Side-chain changes in a minibinder against AcuB

The target is the acetoin utilization protein AcuB from Bacillota.

Target sequence: MKVKHIMRSRVIAVKPQEEVSTALKIMNENRINGTPVVDDNNKLLGIVVKADIYRFLIAPGHYESCPVDWVMTKDVVTAHPEEDLITAARRLREKMSLHFLW

Starting binder sequence: DSKALFLVTPSGRAYLLEFYRDDDEPYVTIYEFEEDGIYAIAELPVSEVLDISEEEIEKLSPDEALLVRAIKIIIPPEENQ

Predicted starting complex, target first:
């Protein structure tokens, strides 16, 4: 077994204007903790995860009917070909140290 | 907040690495972006990726090797020798 676990399952991504409730439904039905947020051309805009949604819903004025755009993570680091990998990974690692520990 | 890296490999394929914690353990989900859709192709504890040796990495496809190396750089083993 070269890789411990590989599954290939189609993900239903969400659009930024779709409701938080829709994103939660997709995540619950597929037993996943997050899903990509894409535009009409399937271009990646961000990512939304359950933990962020639940945290979002605690604040007054934040409802499940609010758009995913309000809760999604938009700061996605992009890495180009392999010579850029170290630089891109270092940028993400530095951001993770500040936020990953929350 | 979640953390994510979007990666385009030399083959032109696009992947999204999503990192999150569950019970203080880091996990990574790997998505592959294809013309016909987006697929979750792996979800595993980062510790299992870190256990993949260089010999094993050399036997992986170029894209797989790149993904494993990226994860190791982002969340390296805790030890510094």
């Amino acid at each position: 077994m070269k890789v411990k676990h590989i599954m290939r399952s189609r993900v239903i991504a969400v659009k930024p204007q779709e409701e938080v409730s829709t994103a939660l439904k997709i995540m619950n039905e597929n037993r996943i903790n997050g899903t990509p947020v894409v535009d009409d051309n399937n271009k990646l805009l961000g990512i939304v995860v359950k933990a962020d949604i639940y945290r979002f819903l605690i604040a007054p004025g934040h409802y499940e009917s609010c758009p995913v755009d309000w809760v999604m993570t938009k700061d996605v680091v992009t890495a180009h070909p392999e010579e850029d990998l170290i630089t891109a990974a270092r940028r993400l690692r530095e951001k993770m140290s500040l936020h990953f520990l929350w | 907040d979640s953390k994510a890296l979007f990666l385009v490999t030399p083959s032109g394929r696009a992947y999204l690495l999503e990192f999150y914690r569950d019970d203080d353990e880091p996990y990574v989900t790997i998505y592959e972006f294809e013309e016909d859709g987006i697929y979750a192709i792996a979800e595993l504890p980062v510790s299992e990726v870190l256990d993949i040796s260089e010999e094993e990495i050399e036997k992986l496809s170029p894209d797989e090797a790149l993904l494993v190396r990226a994860i190791k750089i982002i969340i390296p083993p805790e030890e510094n020798q």

The structures and binding effects described here, however plausible, are computed rather than measured.

Is the binder variant p.Leu5Val + p.Pro26Trp predicted to be affinity-enhancing, affinity-reducing or neutral? Affinity-reducing, so the starting binder remains the working design. Leu5, on the binder's first strand, originally rests against target Val77, while binder Pro26 has no steady partner. The variant cannot be placed reliably on the target, leaving the cause open.

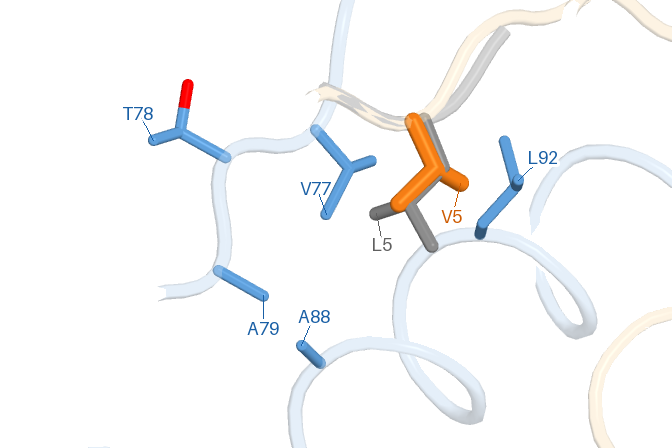
p.Leu5Val near target Val77, Ala88 and Leu92, with the old side chain gray, the new one orange and target residues blue. Dashes in these pictures mark polar contacts in a single prediction; the text follows the consensus of the predictions, so the two can differ.

What happens to binding with p.Lys3Glu + p.Glu18Trp? Predicted binding increases, and both changes enter the working design. Binder loop residue 3 goes from grazing target Leu92 and Phe100 to lying against Leu92 and Met96 and forming a salt bridge with Lys95. On the binder's second strand, Trp18 extends glutamate's contact with target Gly34 to Asn33, Ile47 and Val49. Charge pairing, nonpolar burial or both could explain the gain.

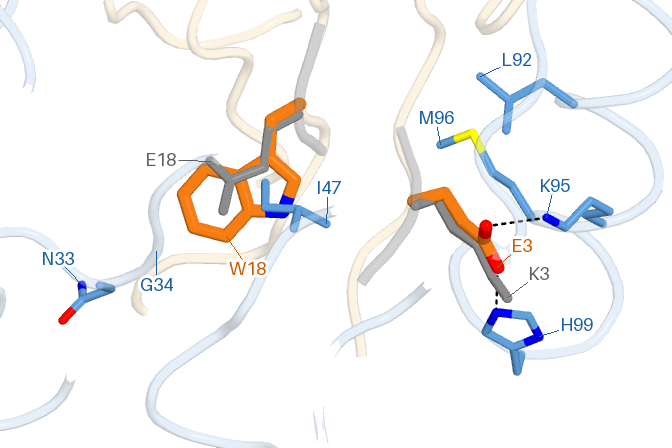
p.Lys3Glu + p.Glu18Trp with target Asn33, Ile47, Lys95 and Met96.

What is the predicted effect of p.Glu3Trp + p.Leu7Arg + p.Glu34Pro on binding? Negative. Binder Trp3 reaches target Phe100 but gives up the Lys95 salt bridge, and binder Pro34 loses the one to target Arg8. Binder Arg7 adds contact with target Leu85 and a hydrogen bond to the Glu83 backbone, apparently too little compensation.

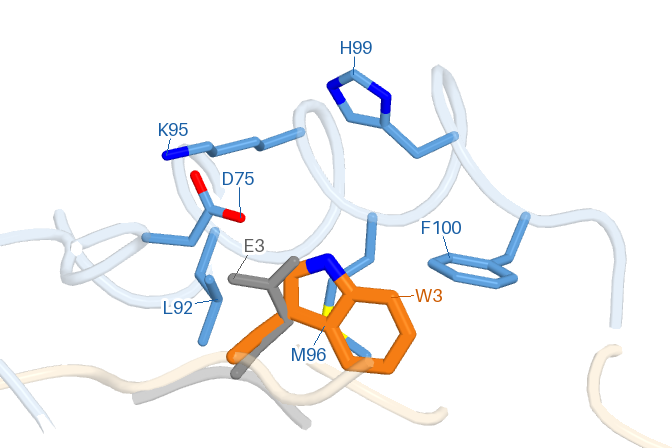
p.Glu3Trp with target Leu92, Lys95, Met96 and Phe100.

Good or bad for binding: p.Glu3Lys + p.Leu5Val? Bad, by prediction. Binder residue 3 switches its salt bridge from target Lys95 to Asp75. The shorter binder Val5 leaves target Val77 and Thr78 for Leu92, which may loosen the first strand's fit.

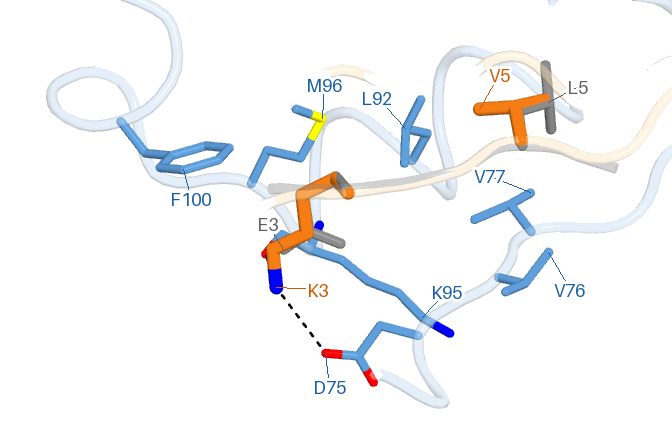
p.Glu3Lys + p.Leu5Val with target Asp75, Val77, Leu92 and Lys95.

Verdict on p.Leu5Val + p.Trp18Glu + p.Ile73Leu? Strongly detrimental to predicted binding, with no dependable bound structure. In the working design, Leu5 meets target Val77, Trp18 covers target Ile47 and Val49, and Ile73 touches target Ala89. Shrinking the first two plausibly costs nonpolar packing, though no single change can be blamed.

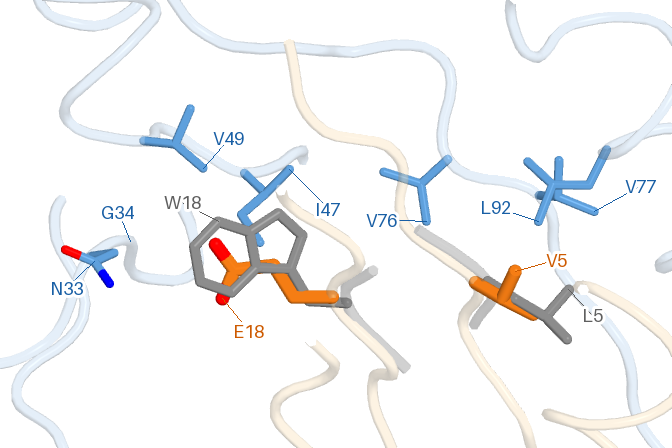
p.Trp18Glu + p.Leu5Val with target Ile47, Val49 and Val77.

Does p.Tyr27His + p.Glu48Leu + p.Ile73Phe class as affinity-enhancing, affinity-reducing or neutral? Roughly neutral as modelled, and it is not kept. On the binder's third helix, Phe73 retains target Ala89 and adds Ile86 and Arg90, but loses a backbone hydrogen bond to Arg93. Binder His27 and Leu48 make no lasting contact.

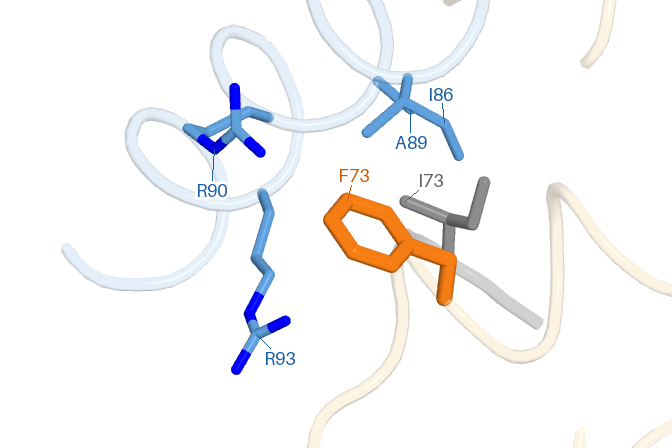
p.Ile73Phe with target Ile86, Ala89, Arg90 and Arg93.

Suppose p.Phe19Leu + p.Arg21Ser + p.Tyr39Phe is introduced: what happens to binding? Predicted binding stays about level, and the working design stands. Binder Leu19 keeps target Met96 but loses Leu92, and binder Ser21 only brushes target Phe100, whose backbone the arginine hydrogen-bonds. Binder Phe39 still lines target Arg8, Ser9 and Arg10, suggesting that tyrosine's hydrogen bond to Arg10 is dispensable.

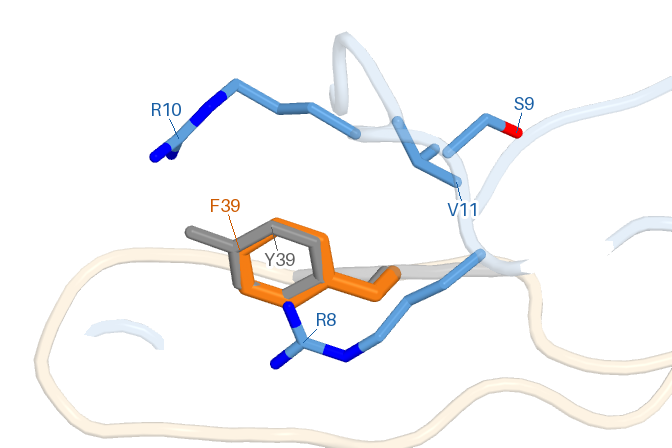
p.Tyr39Phe with target Arg8, Ser9 and Arg10.

What effect does p.Leu5Phe + p.Ala40Pro have on binding? A strongly negative one is predicted, and no trustworthy complex emerges. Ala40, on the binder's fourth strand, pairs backbone to backbone with target Ser9; proline lacks an amide hydrogen and could break that pairing. Binder Phe5 might also crowd the space beside target Val77 and Thr78.

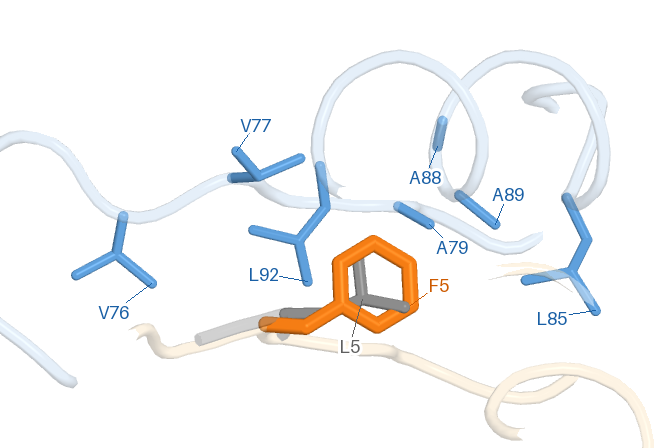
p.Leu5Phe with target Val77, Ala88, Ala89 and Leu92.

Is p.Leu5Ile + p.Phe19Val good or bad for binding? Bad, as computed. Binder Ile5 keeps target Val77 but trades Thr78 for Leu92. Binder Val19 seems too short to reach target Leu92 and Met96 as phenylalanine does. The salt bridge between binder Glu3 and target Lys95 also disappears.

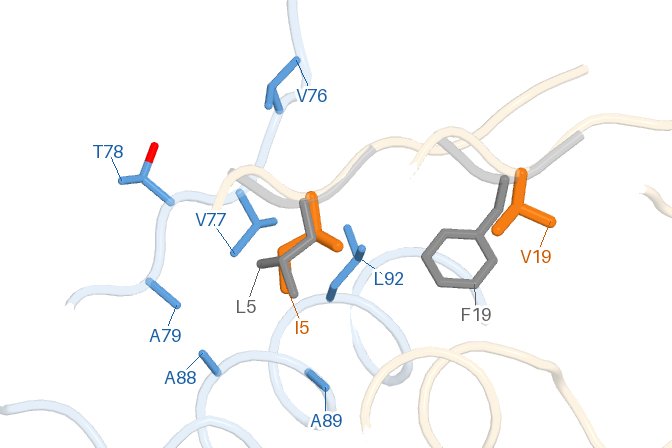
p.Leu5Ile + p.Phe19Val with target Val77, Thr78 and Leu92.

What is the verdict on p.Ala4Tyr + p.Ile74Lys? Highly detrimental in the prediction, with the binder's placement uncertain. Binder Ala4 sits lightly against target Val76 and Val77, where tyrosine may not fit. Binder Ile74 faces target Ala89, Leu92 and Met96, a nonpolar patch likely to disfavor lysine's charge.

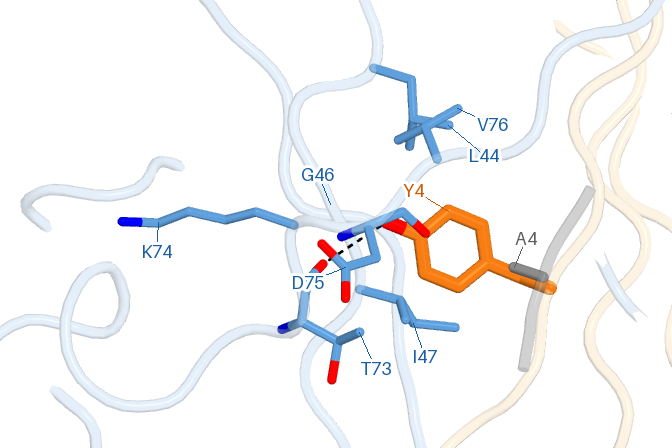
p.Ala4Tyr with target Leu44, Ile47 and Val76.

Affinity-enhancing, affinity-reducing or neutral: p.Glu3Trp + p.Pro45Lys + p.Ile73His? It is predicted to be affinity-reducing. Binder Trp3 spreads onto target His99 and Phe100 but cannot pair charges with Lys95. Binder His73 gains target Ile86 and loses the hydrogen bond to Arg93, while binder residue 45 gives up a faint touch on target Lys2. Broader contact need not mean a better design.

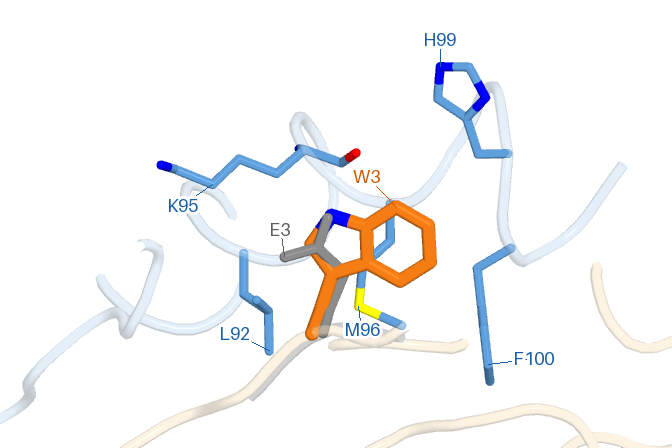
p.Glu3Trp with target Lys95, His99 and Phe100.

How does binding respond to p.Leu7Phe + p.Leu44Trp? It is expected to stay about the same, and neither change is carried forward. Binder residue 7 exchanges target Ala79 for Leu85, and binder residue 44 touches target Val3 either way. The larger rings appear to offer only comparable nonpolar contact.

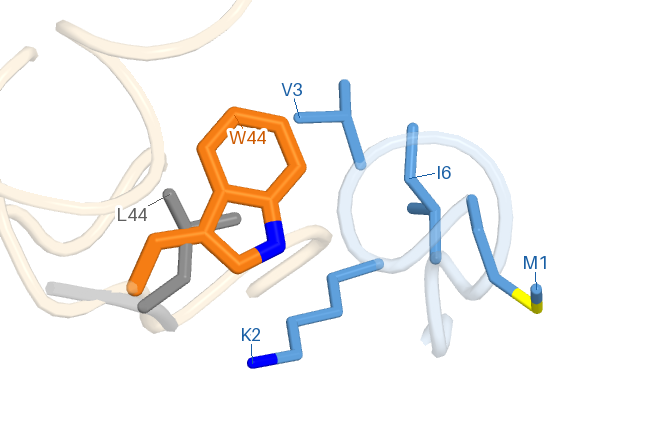
Binder p.Leu44Trp with target Met1, Val3 and Ile6.

What is the computed effect of p.Glu3Lys + p.Tyr31Trp + p.Glu79Ala on binding? Positive, and all three join the working design. On the binder's third strand, Trp31 keeps target Val11 and Pro36 and replaces a hydrogen bond to the Gly34 backbone with packing against Gly34 and Thr35. Binder Lys3 gives up the target Lys95 salt bridge and rests on Phe100, while binder Ala79 skims target Trp102. Binder Ala4 also gains backbone pairing with target Val77. The broader ring is a plausible contributor, but is not tested alone.

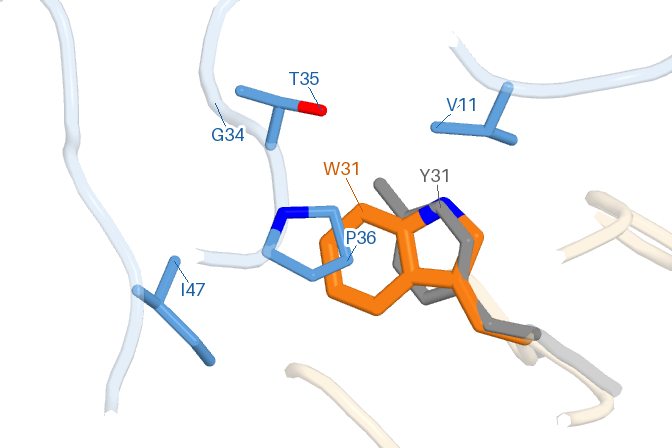
p.Tyr31Trp with target Val11, Gly34, Thr35 and Pro36.

Good or bad for binding: p.Ile38Val + p.Ala70Leu? Good, by prediction, and both are kept. Binder Val38 preserves backbone pairing with target Val11 but lets go of Pro36. On the binder's third helix, Leu70 meets target Leu85 as alanine does, perhaps filling the space better, and binder Leu5 gains target Ala89. The contacts explain this result only partly.

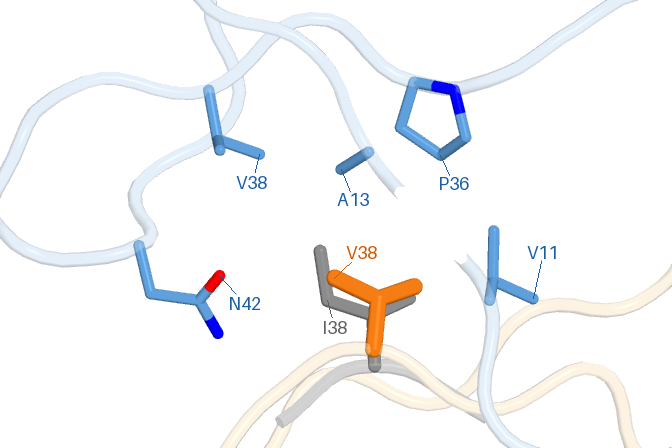
p.Ile38Val with target Val11, Ala13 and Pro36.

Verdict on p.Val8Gln + p.Asp36Gly? About neutral for predicted binding, so the working design is unchanged. Binder residue 8 hardly reaches target Leu85 in either form. Binder loop residue 36 hydrogen-bonds to target Arg10 through its backbone, which glycine also supplies.

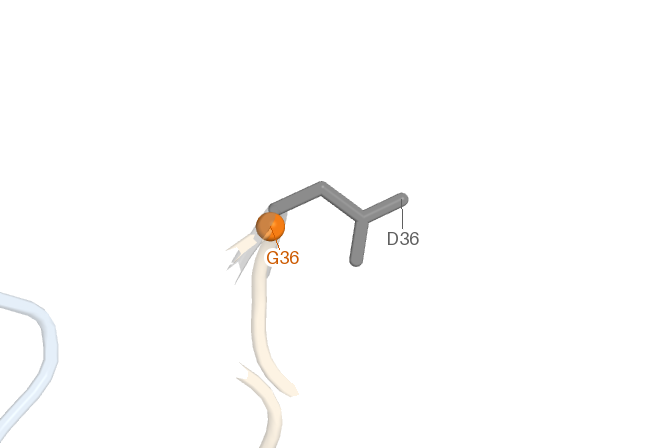
p.Asp36Gly, with no target residue near enough to be drawn.

Is p.Leu5Val + p.Glu34Pro affinity-enhancing, affinity-reducing or neutral? Sharply affinity-reducing as modelled, and it is dropped. Binder Val5 touches target Leu92 instead of Val77, Ala88 and Ala89. Binder Pro34 loses the salt bridge to target Arg8 and a backbone hydrogen bond to Asn42, and binder Asp36 releases target Arg10. Disturbing two regions together may explain the size of the loss.

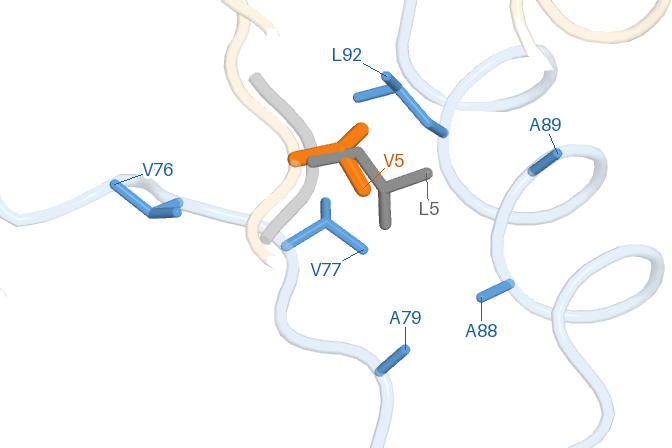
p.Leu5Val with target Val77, Ala88, Ala89 and Leu92.

The best design overall carries p.Glu18Trp + p.Tyr31Trp + p.Ile38Val + p.Ala70Leu + p.Glu79Ala, with position 3 back at lysine. It is predicted to be far better than the starting binder, and its interface is modelled with confidence.

Final binder sequence: DSKALFLVTPSGRAYLLWFYRDDDEPYVTIWEFEEDGVYAIAELPVSEVLDISEEEIEKLSPDEALLVRLIKIIIPPEANQ

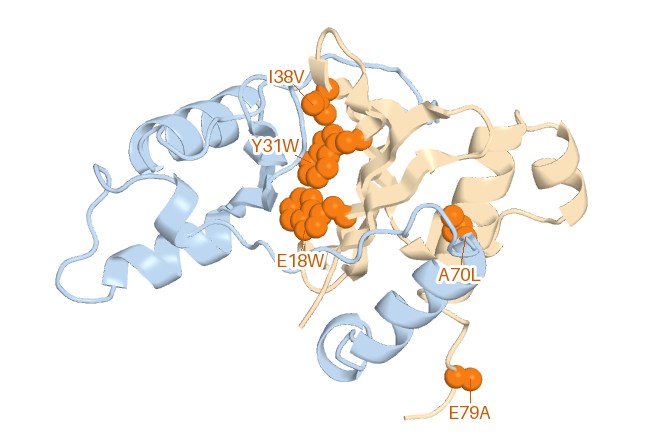
The final complex, with the target pale blue, the binder pale orange and side chains that differ from the start as orange spheres.

The predictions favor a binder that pairs its backbone with the target's: binder residues 4 and 6 with target Val77 and Ala79, and binder residues 38 and 40 with target Val11 and Ser9. They favor tryptophans at binder positions 18 and 31, covering target Asn33 to Pro36 and Ile47. Nonpolar binder Leu5, Phe19, Leu70, Ile73 and Ile74 suit the target helix spanning Leu85 to Leu92. Near target Arg8, they favor an acidic binder residue 34, while either tyrosine or phenylalanine serves at binder position 39. Lysine and glutamate at binder position 3 each appear in an improved variant.

Because changes always come in groups, the warnings are inferences. The most consistent is to keep binder Leu5, since every variant replacing it fares worse. The predictions also argue against giving the binder proline at 34 or 40, tryptophan at 3, valine at 19, a bulky ring at 4 or a charge at 74.